# Reading a minibinder interface on gluconate 5-dehydrogenase

The binder covers a largely helical surface of bacterial gluconate 5-dehydrogenase, where leucines and methionines lie among charged residues, flanked by loops. All structures here are computed, and every verdict on binding is a prediction drawn from the modeled interface, with nothing measured.

Target sequence: MLLENKNVVVYGAGGAIGSAVARAFAQEGARVFLTGRTPDVMETAAKEITAAGGAAETAVVDAADEKAVADHLAAVVADAGTLDVSFNAIGISPRGLQGIPFTDLPIENFLHPITTYTRAHFVTAKSAARHMIAQRSGVIMMNTPEPARLPLPLVGGMSVGWAAMEGLSRALSAEWAQHGVRTICLRTTGIPETPTIHTVFGLHADALGTTKDQLLEMEGAMTHRKRLTALDELAQAAVLLASDRASAMTGTVANLTGGLVVD

Starting binder, 75 residues: SAALSREVDATVERLLRYAAGDEGDLAEYRAVFQDGLRLFRENVAEMTEDDRRRLWQALQALEFVVVATARRERN

Folding the sequences together gives this model.
């Protein structure tokens, strides 16, 4: 098992990405602490993990609340001994933030995703790093979709916030890598199984008089492998990159776009 | 093929002309987008990388206008 004896915290674990990553970590032997704002969804994911013989528990934690994050991580370390992986999978609804031309986008709606993503990711990373630096080991992980690097119209401030997250991965590595802490951002396409992609593509298809499936097919066709990133592909990559087999990877954006973005 | 590349050139030009204009109606914008999408879907494997990229970008530009126009008409 790639993550045997590892203690993992997942933020945004009530979302599609967070719950999929949490299950994949548990399947590989990790003890998983699911956190977020939606206890019912997290508890369902935790029950699935424990029914499969894994170790999971939940807590209601707002990733933007520095004291709540710090208090929860202190409790995790007190109970489990170490914090080995921090995966922040928080999401923001695209409603009011995407689908609006920049010339019509209110300033506060432009800034909201930028400040929300950067605050929540720095809060969780900073608190995790205090424990990981003392341990001289740990992995801080986040994920972004392709507009972090490949600009698309109508994405608004979301693409700026996602680009800042990729920059955060690099900046934190420069300070923390000497202490055995790795920072990794996983970049994907839109993931068709997520509610956000369903909503965005549905709205665009309606406006264009076409179907969501045809728009998804078009986007997939732009990738080299001719399909968008699946939810399980992100989850399996997260397992590999959190493991000691990825020990040289830090300050990087792991490209999971199937050739939509090349670097 | 040279014929396909000429059709891509013409379609890209039309898509970009509509994307730049403020005066079309929503039905006309939709029809132009749907024609371009059909060309893309039916020929993507046979297009050059450059033609594929240009047609996709032109489709995105018109998509931008159509979505913005549909939003303003709802308000």
């Amino acid at each position: 098992m790639l993550l045997e004896n590892k203690n993992v915290v997942v933020y945004g674990a009530g979302g599609a990405i967070g719950s999929a990553v949490a299950r994949a970590f548990a399947q590989e032997g990790a003890r998983v602490f699911l956190t977020g704002r939606t206890p019912d969804v997290m508890e369902t994911a935790a029950k699935e993990i424990t029914a499969a013989g894994g170790a999971a528990e939940t807590a209601v934690v707002d990733a933007a609340d520095e004291k709540a994050v710090a208090d929860h991580l202190a409790a995790v370390v007190a109970d489990a001994g170490t914090l080995d992986v921090s995966f922040n999978a928080i999401g923001i609804s695209p409603r009011g933030l995407q689908g609006i031309p920049f010339t019509d986008l209110p300033i506060e709606n432009f800034l909201h995703p930028i400040t929300t993503y950067t605050r929540a990711h720095f809060v969780t990373a900073k608190s995790a790093a205090r424990h990981m630096i003392a341990q001289r080991s740990g992995v801080i992980m986040m994920n972004t979709p392709e507009p972090a690097r490949l600009p698309l119209p109508l994405v608004g401030g979301m693409s700026v916030g996602w680009a800042a997250m990729e920059g955060l991965s690099r900046a934190l590595s420069a300070e923390w890598a000497q202490h055995g802490v790795r920072t990794i951002c996983l970049r994907t396409t839109g993931i068709p199984e997520t509610p956000t992609i369903h909503t965005v593509f549905g709205l665009h298809a309606d406006a264009l008089g076409t179907t969501k499936d045809q728009l998804l097919e078009m986007e997939g066709a732009m990738t080299h492998r001719k399909r968008l990133t699946a939810l399980d592909e992100l989850a399996q990559a997260a397992v590999l990159l959190a493991s000691d087999r990825a020990s040289a990877m830090t300050g990087t954006v792991a490209n999971l776009t199937g050739g939509l973005v090349v670097d | 093929s040279a014929a396909l590349s000429r059709e891509v050139d013409a379609t890209v030009e039309r898509l970009l002309r509509y994307a730049a204009g403020d005066e079309g109606d929503l039905a006309e914008y939709r029809a132009v987008f749907q024609d371009g999408l059909r060309l893309f879907r039916e020929n993507v494997a046979e297009m050059t990388e450059d033609d594929r990229r240009r047609l996709w970008q032109a489709l995105q530009a018109l998509e931008f206008v159509v979505v913005a126009t549909a939003r303003r008409e709802r308000n």

The binder meets the target through its second and third helices. Each step edits the running best and is compared with it.

## 1. V12I/W56F

With V12I/W56F, predicted binding is unchanged. Binder position 12, in helix 1, makes no lasting target contact with either side chain. In helix 3, Phe56 keeps tryptophan's contacts with target Met218, Glu219 and Met222 but loses Leu152. Its ring cannot donate a hydrogen bond to Glu219 as tryptophan does, and binder Gln60 also loses its bond there. Neither edit is kept.

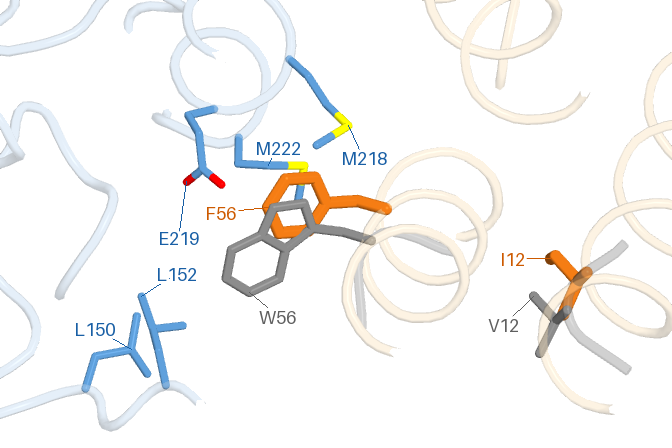
W56F/V12I with target Leu152, Met218, Glu219 and Met222, showing old side chains in gray, new ones in orange and target residues in blue. These views use one predicted model apiece and draw its polar contacts as dashes; the discussion ignores those that don't recur across predictions.

## 2. W56Y

W56Y is predicted to boost binding and becomes the running best. Like phenylalanine, binder Tyr56 lies against target Met218, Glu219 and Met222, while the Leu152 contact and Gln60's bond disappear. Tyrosine, however, retains a hydrogen bond to Glu219. A smaller ring that still carries a donor may suit this partly greasy, partly acidic site.

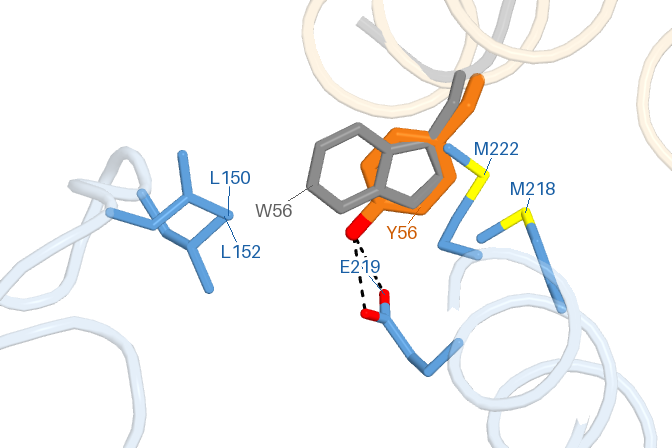
W56Y beside target Leu152, Met218, Glu219 and Met222.

## 3. Q34E/R71A

Q34E/R71A comes out behind in the prediction and is dropped. In helix 2, binder Gln34 hydrogen-bonds to the target backbone at Leu208 and Gly209. Glutamate, lacking the amide donor, holds neither contact, and binder Leu37 loses target Thr210. In helix 3, Arg71 only grazes target Gly99 and Ile100, and alanine grazes just Gly99. The lost hydrogen bonds are a plausible cause, but the pairing leaves this unproven.

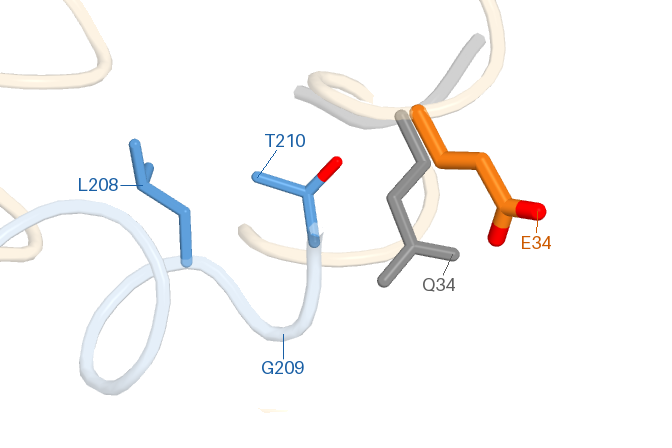
Q34E near target Leu208, Gly209 and Thr210.

## 4. R52W

R52W is predicted to be strongly deleterious and is discarded. Binder Arg52, in helix 3, rests against target Met222, close to the like charge of Lys226. Tryptophan removes that charge, yet the binder can no longer be placed reliably on the target. The rigid ring may not fit where a flexible chain does, though there are no dependable new contacts to check.

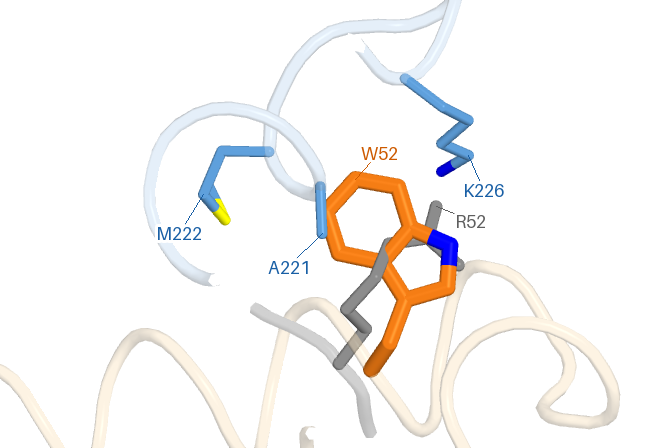
R52W with target Ala221, Met222 and Lys226.

## 5. R41L

R41L improves predicted binding and is carried forward. In helix 2, binder Arg41 touches target Gln214 and forms a salt bridge with Glu217. Leucine gives up the bridge but nestles against Gln214, Glu217 and Met218, while binder Val44 gains contact with target Ala221. Exposed salt bridges often contribute little because water competes for both charges, so the added nonpolar contact probably outweighs the loss.

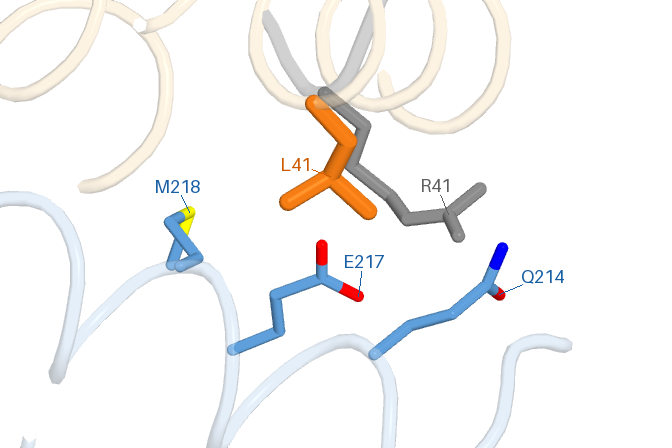
R41L next to target Gln214, Glu217 and Met218.

## 6. R53D

R53D is predicted to be neutral and is not kept. Binder position 53, in helix 3, only brushes target Met222 with either charge, which suggests a peripheral role. Elsewhere, binder Glu63 gains packing against target His204, and Val67 against Gly99, without a net benefit.

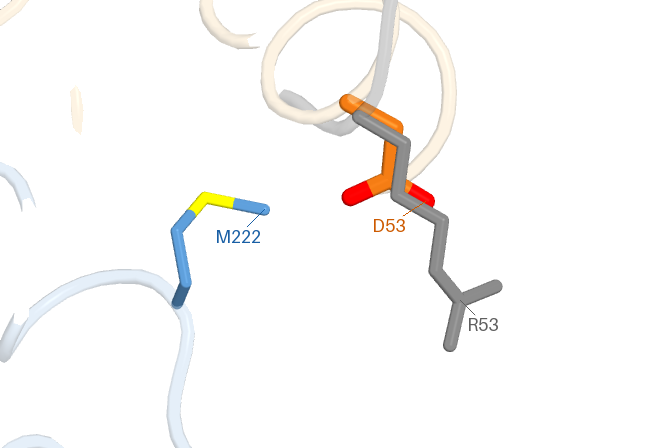
R53D near target Met222.

## 7. V66T

Predicted binding stays about level with V66T, and valine is retained. At this helix 3 position, both side chains touch target Leu208, consistent with their similar branched shapes. Binder Leu37 gains target Gln214, while binder Arg71 loses its packing against Gly99.

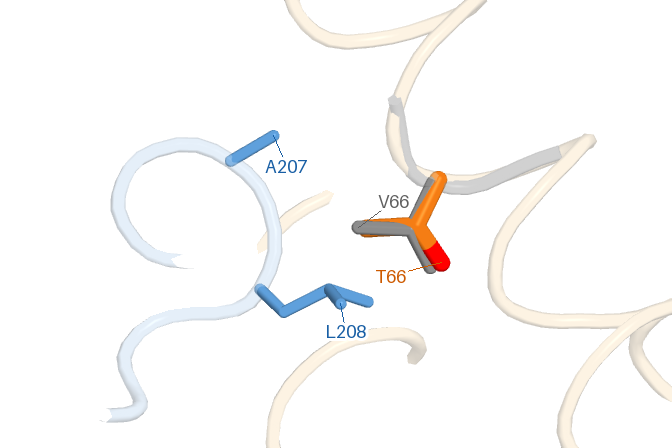
V66T beside target Ala207 and Leu208.

## 8. F33L

F33L falls far behind in the prediction and is set aside. Binder Phe33, in helix 2, spans target Leu208 and Leu215, whereas leucine reaches only Leu208. Although binder Gln60 gains target Pro153, Arg52 loses Met222, Leu59 loses Met218 and Phe64 loses Pro153. These distant losses suggest that the ring helps seat the whole binder, so being hydrophobic is not enough here.

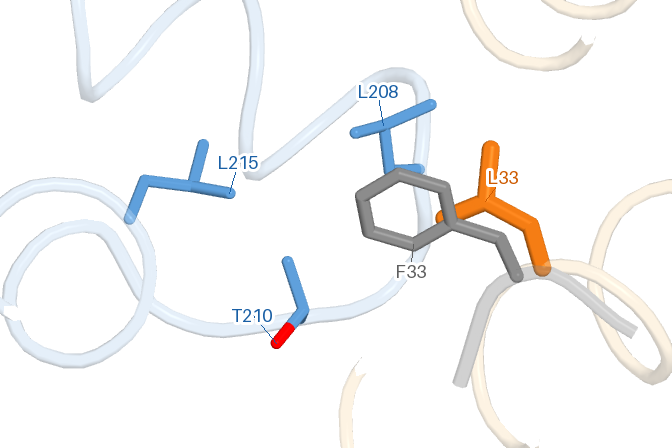
F33L with target Leu208, Thr210 and Leu215.

## 9. R71V

R71V leaves predicted binding essentially unchanged and is not adopted. In the running best, binder Arg71 touches target Gly99 and hydrogen-bonds to its backbone. Valine merely skims that residue, while binder Glu63 gains packing against target His204. The arginine's bond therefore seems dispensable, which strengthens the suspicion of Q34E in step 3.

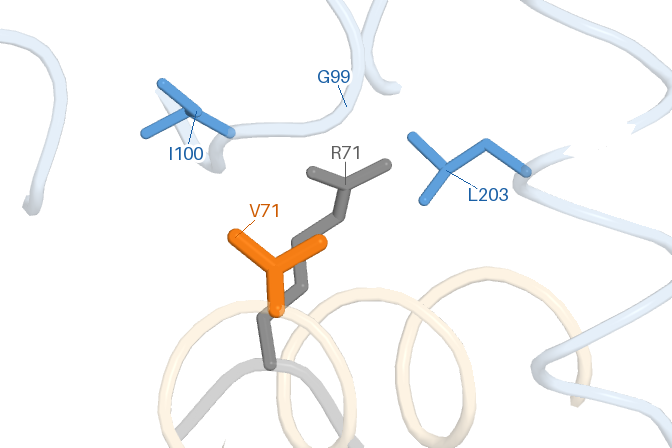
R71V near target Gly99, Ile100 and Leu203.

## 10. F64V

F64V is predicted to be beneficial and joins the running best. In helix 3, binder Phe64 contacts target Pro101, Pro153 and Leu154, and valine keeps the last two. Binder Leu37 gains target Gln214, Gln60 gains Pro153 and Glu63 gains Leu154. In exchange, Leu59 loses Met218, Val67 loses His204 and Ala68 loses Pro101. A smaller side chain may let the helix settle better against the Pro153 loop, although this mixed exchange does not settle the cause.

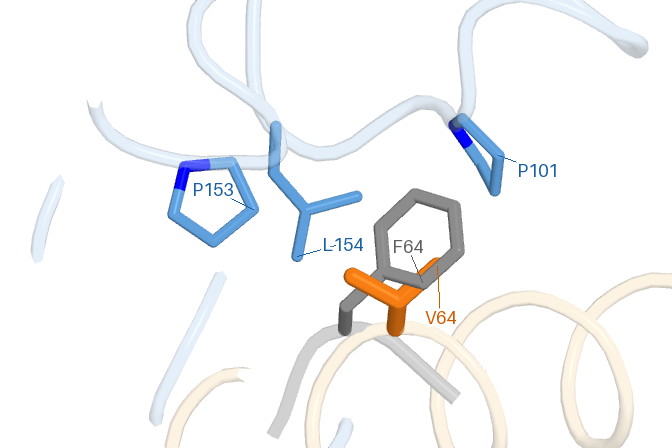
F64V against target Pro101, Pro153 and Leu154.

## 11. E63K/A70D

E63K/A70D comes out ahead in the prediction, and both helix 3 edits are kept. Binder Lys63 retains glutamate's contacts with target Leu154 and Leu208, as suits its long hydrocarbon stem, but loses the hydrogen bond to His204. Asp70 reaches target Ala207, where alanine had no persistent contact.

Elsewhere, binder Tyr56 gains target Leu152 and Gln60 bonds to Glu219 again, while Arg30 loses a backbone bond to Asp206. The benefit cannot be assigned to either edit alone.

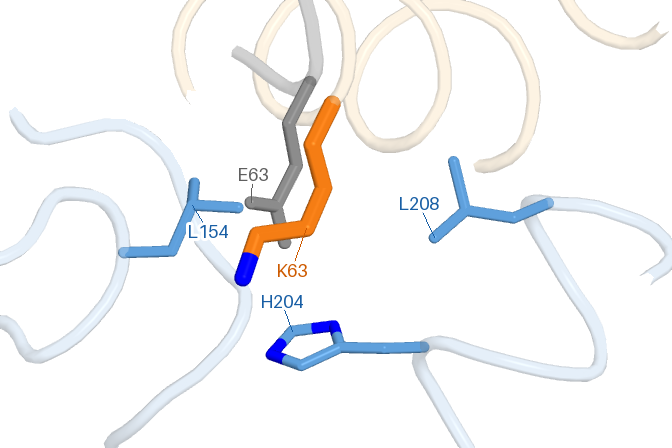
E63K with target Leu154, His204 and Leu208.

## 12. V44S/V66T

V44S/V66T is predicted to diminish binding, so neither edit stays. Binder Val44, in the loop after helix 2, lies against target Ala221 and Lys226, whereas the smaller, polar serine only grazes Ala221. Thr66 keeps target Leu208, and binder Lys63 gains His204. The lost loop packing could matter, but so could the threonine.

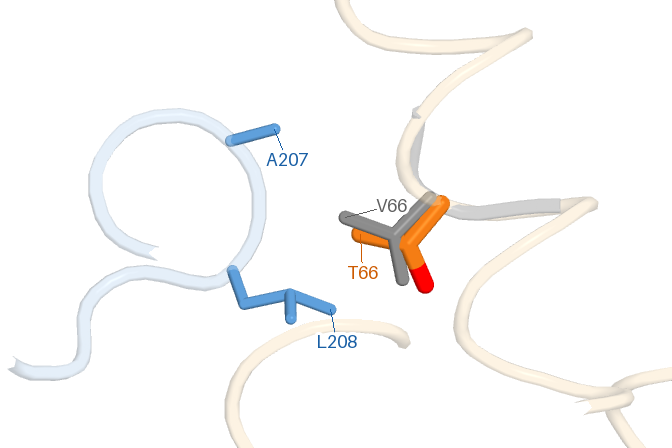
V66T near target Ala207 and Leu208.

## 13. V66T

With V66T alone, predicted binding is reduced, and the running best stands. Binder position 66 still touches target Leu208, so the contacts offer no explanation. The same edit is neutral in step 7, suggesting that its cost depends on the surrounding residues, now changed at 63, 64 and 70. It also means that step 12 cannot be blamed specifically on serine.

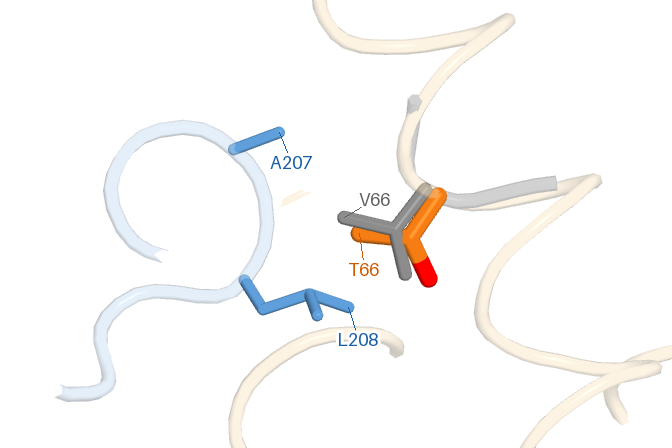
V66T alongside target Ala207 and Leu208.

## 14. R53D

R53D is again predicted to be neutral, and arginine remains. Either binder side chain makes only glancing contact with target Met222. Tolerating a charge reversal in two backgrounds suggests that charge matters little here.

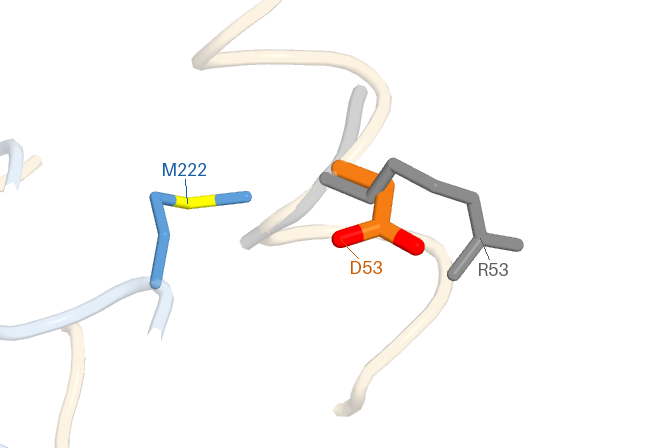
R53D beside target Met222.

## 15. D22N

D22N is predicted to be deleterious and is left out. Binder position 22 lies in a loop and has no stable target contact before or after, while binder Leu59 gains target Met218. These contacts do not account for the decline.

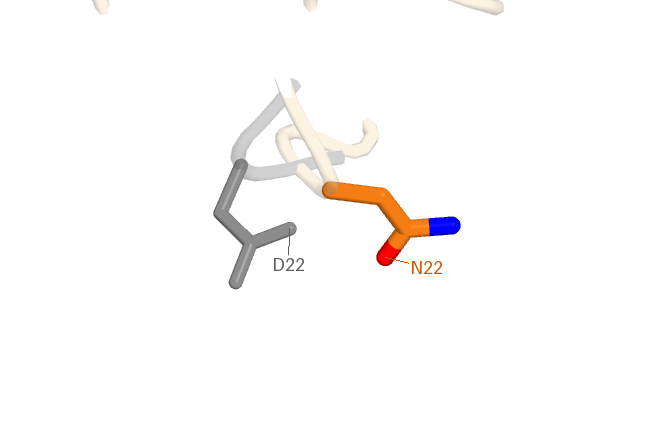
D22N, with no target residue close enough to be drawn.

## What this target wants from a binder

The overall best is the design from step 11. It carries R41L/W56Y/E63K/F64V/A70D and comes out far ahead of the start in the prediction, with a confidently modeled interface.

Final binder: SAALSREVDATVERLLRYAAGDEGDLAEYRAVFQDGLRLFLENVAEMTEDDRRRLYQALQALKVVVVATDRRERN

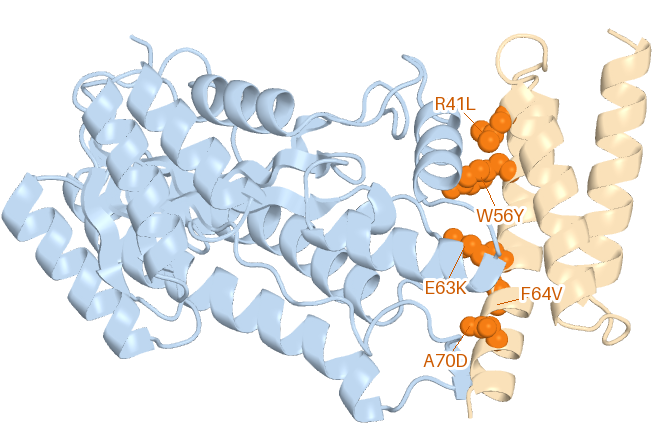
The final complex, with the target in pale blue, the binder in pale orange and side chains that differ from the start as orange spheres.

The predictions favor a hydrophobic face on binder helix 2, with the ring of Phe33 spanning target Leu208 and Leu215, and Leu41 reaching Met218. Binder Leu37 and Phe40 also cover Met218, though neither is varied. At the edge, binder Arg30 and Gln34 supply hydrogen bonds to the target backbone from Ala207 to Gly209.

On helix 3, they favor tyrosine at 56, whose ring meets target Met218 and Met222 while its hydroxyl bonds to Glu219. Compact valines suit position 64, against target Pro153 and Leu154, and position 66, against Leu208. Lys63 and Asp70 are favored as a pair, while positions 53 and 71 appear tolerant.

Above all, the predictions argue against shrinking binder Phe33 to leucine or replacing Arg52 with tryptophan. They also disfavor asparagine at 22, threonine at 66 in the final background, and the combinations Q34E/R71A and V44S/V66T.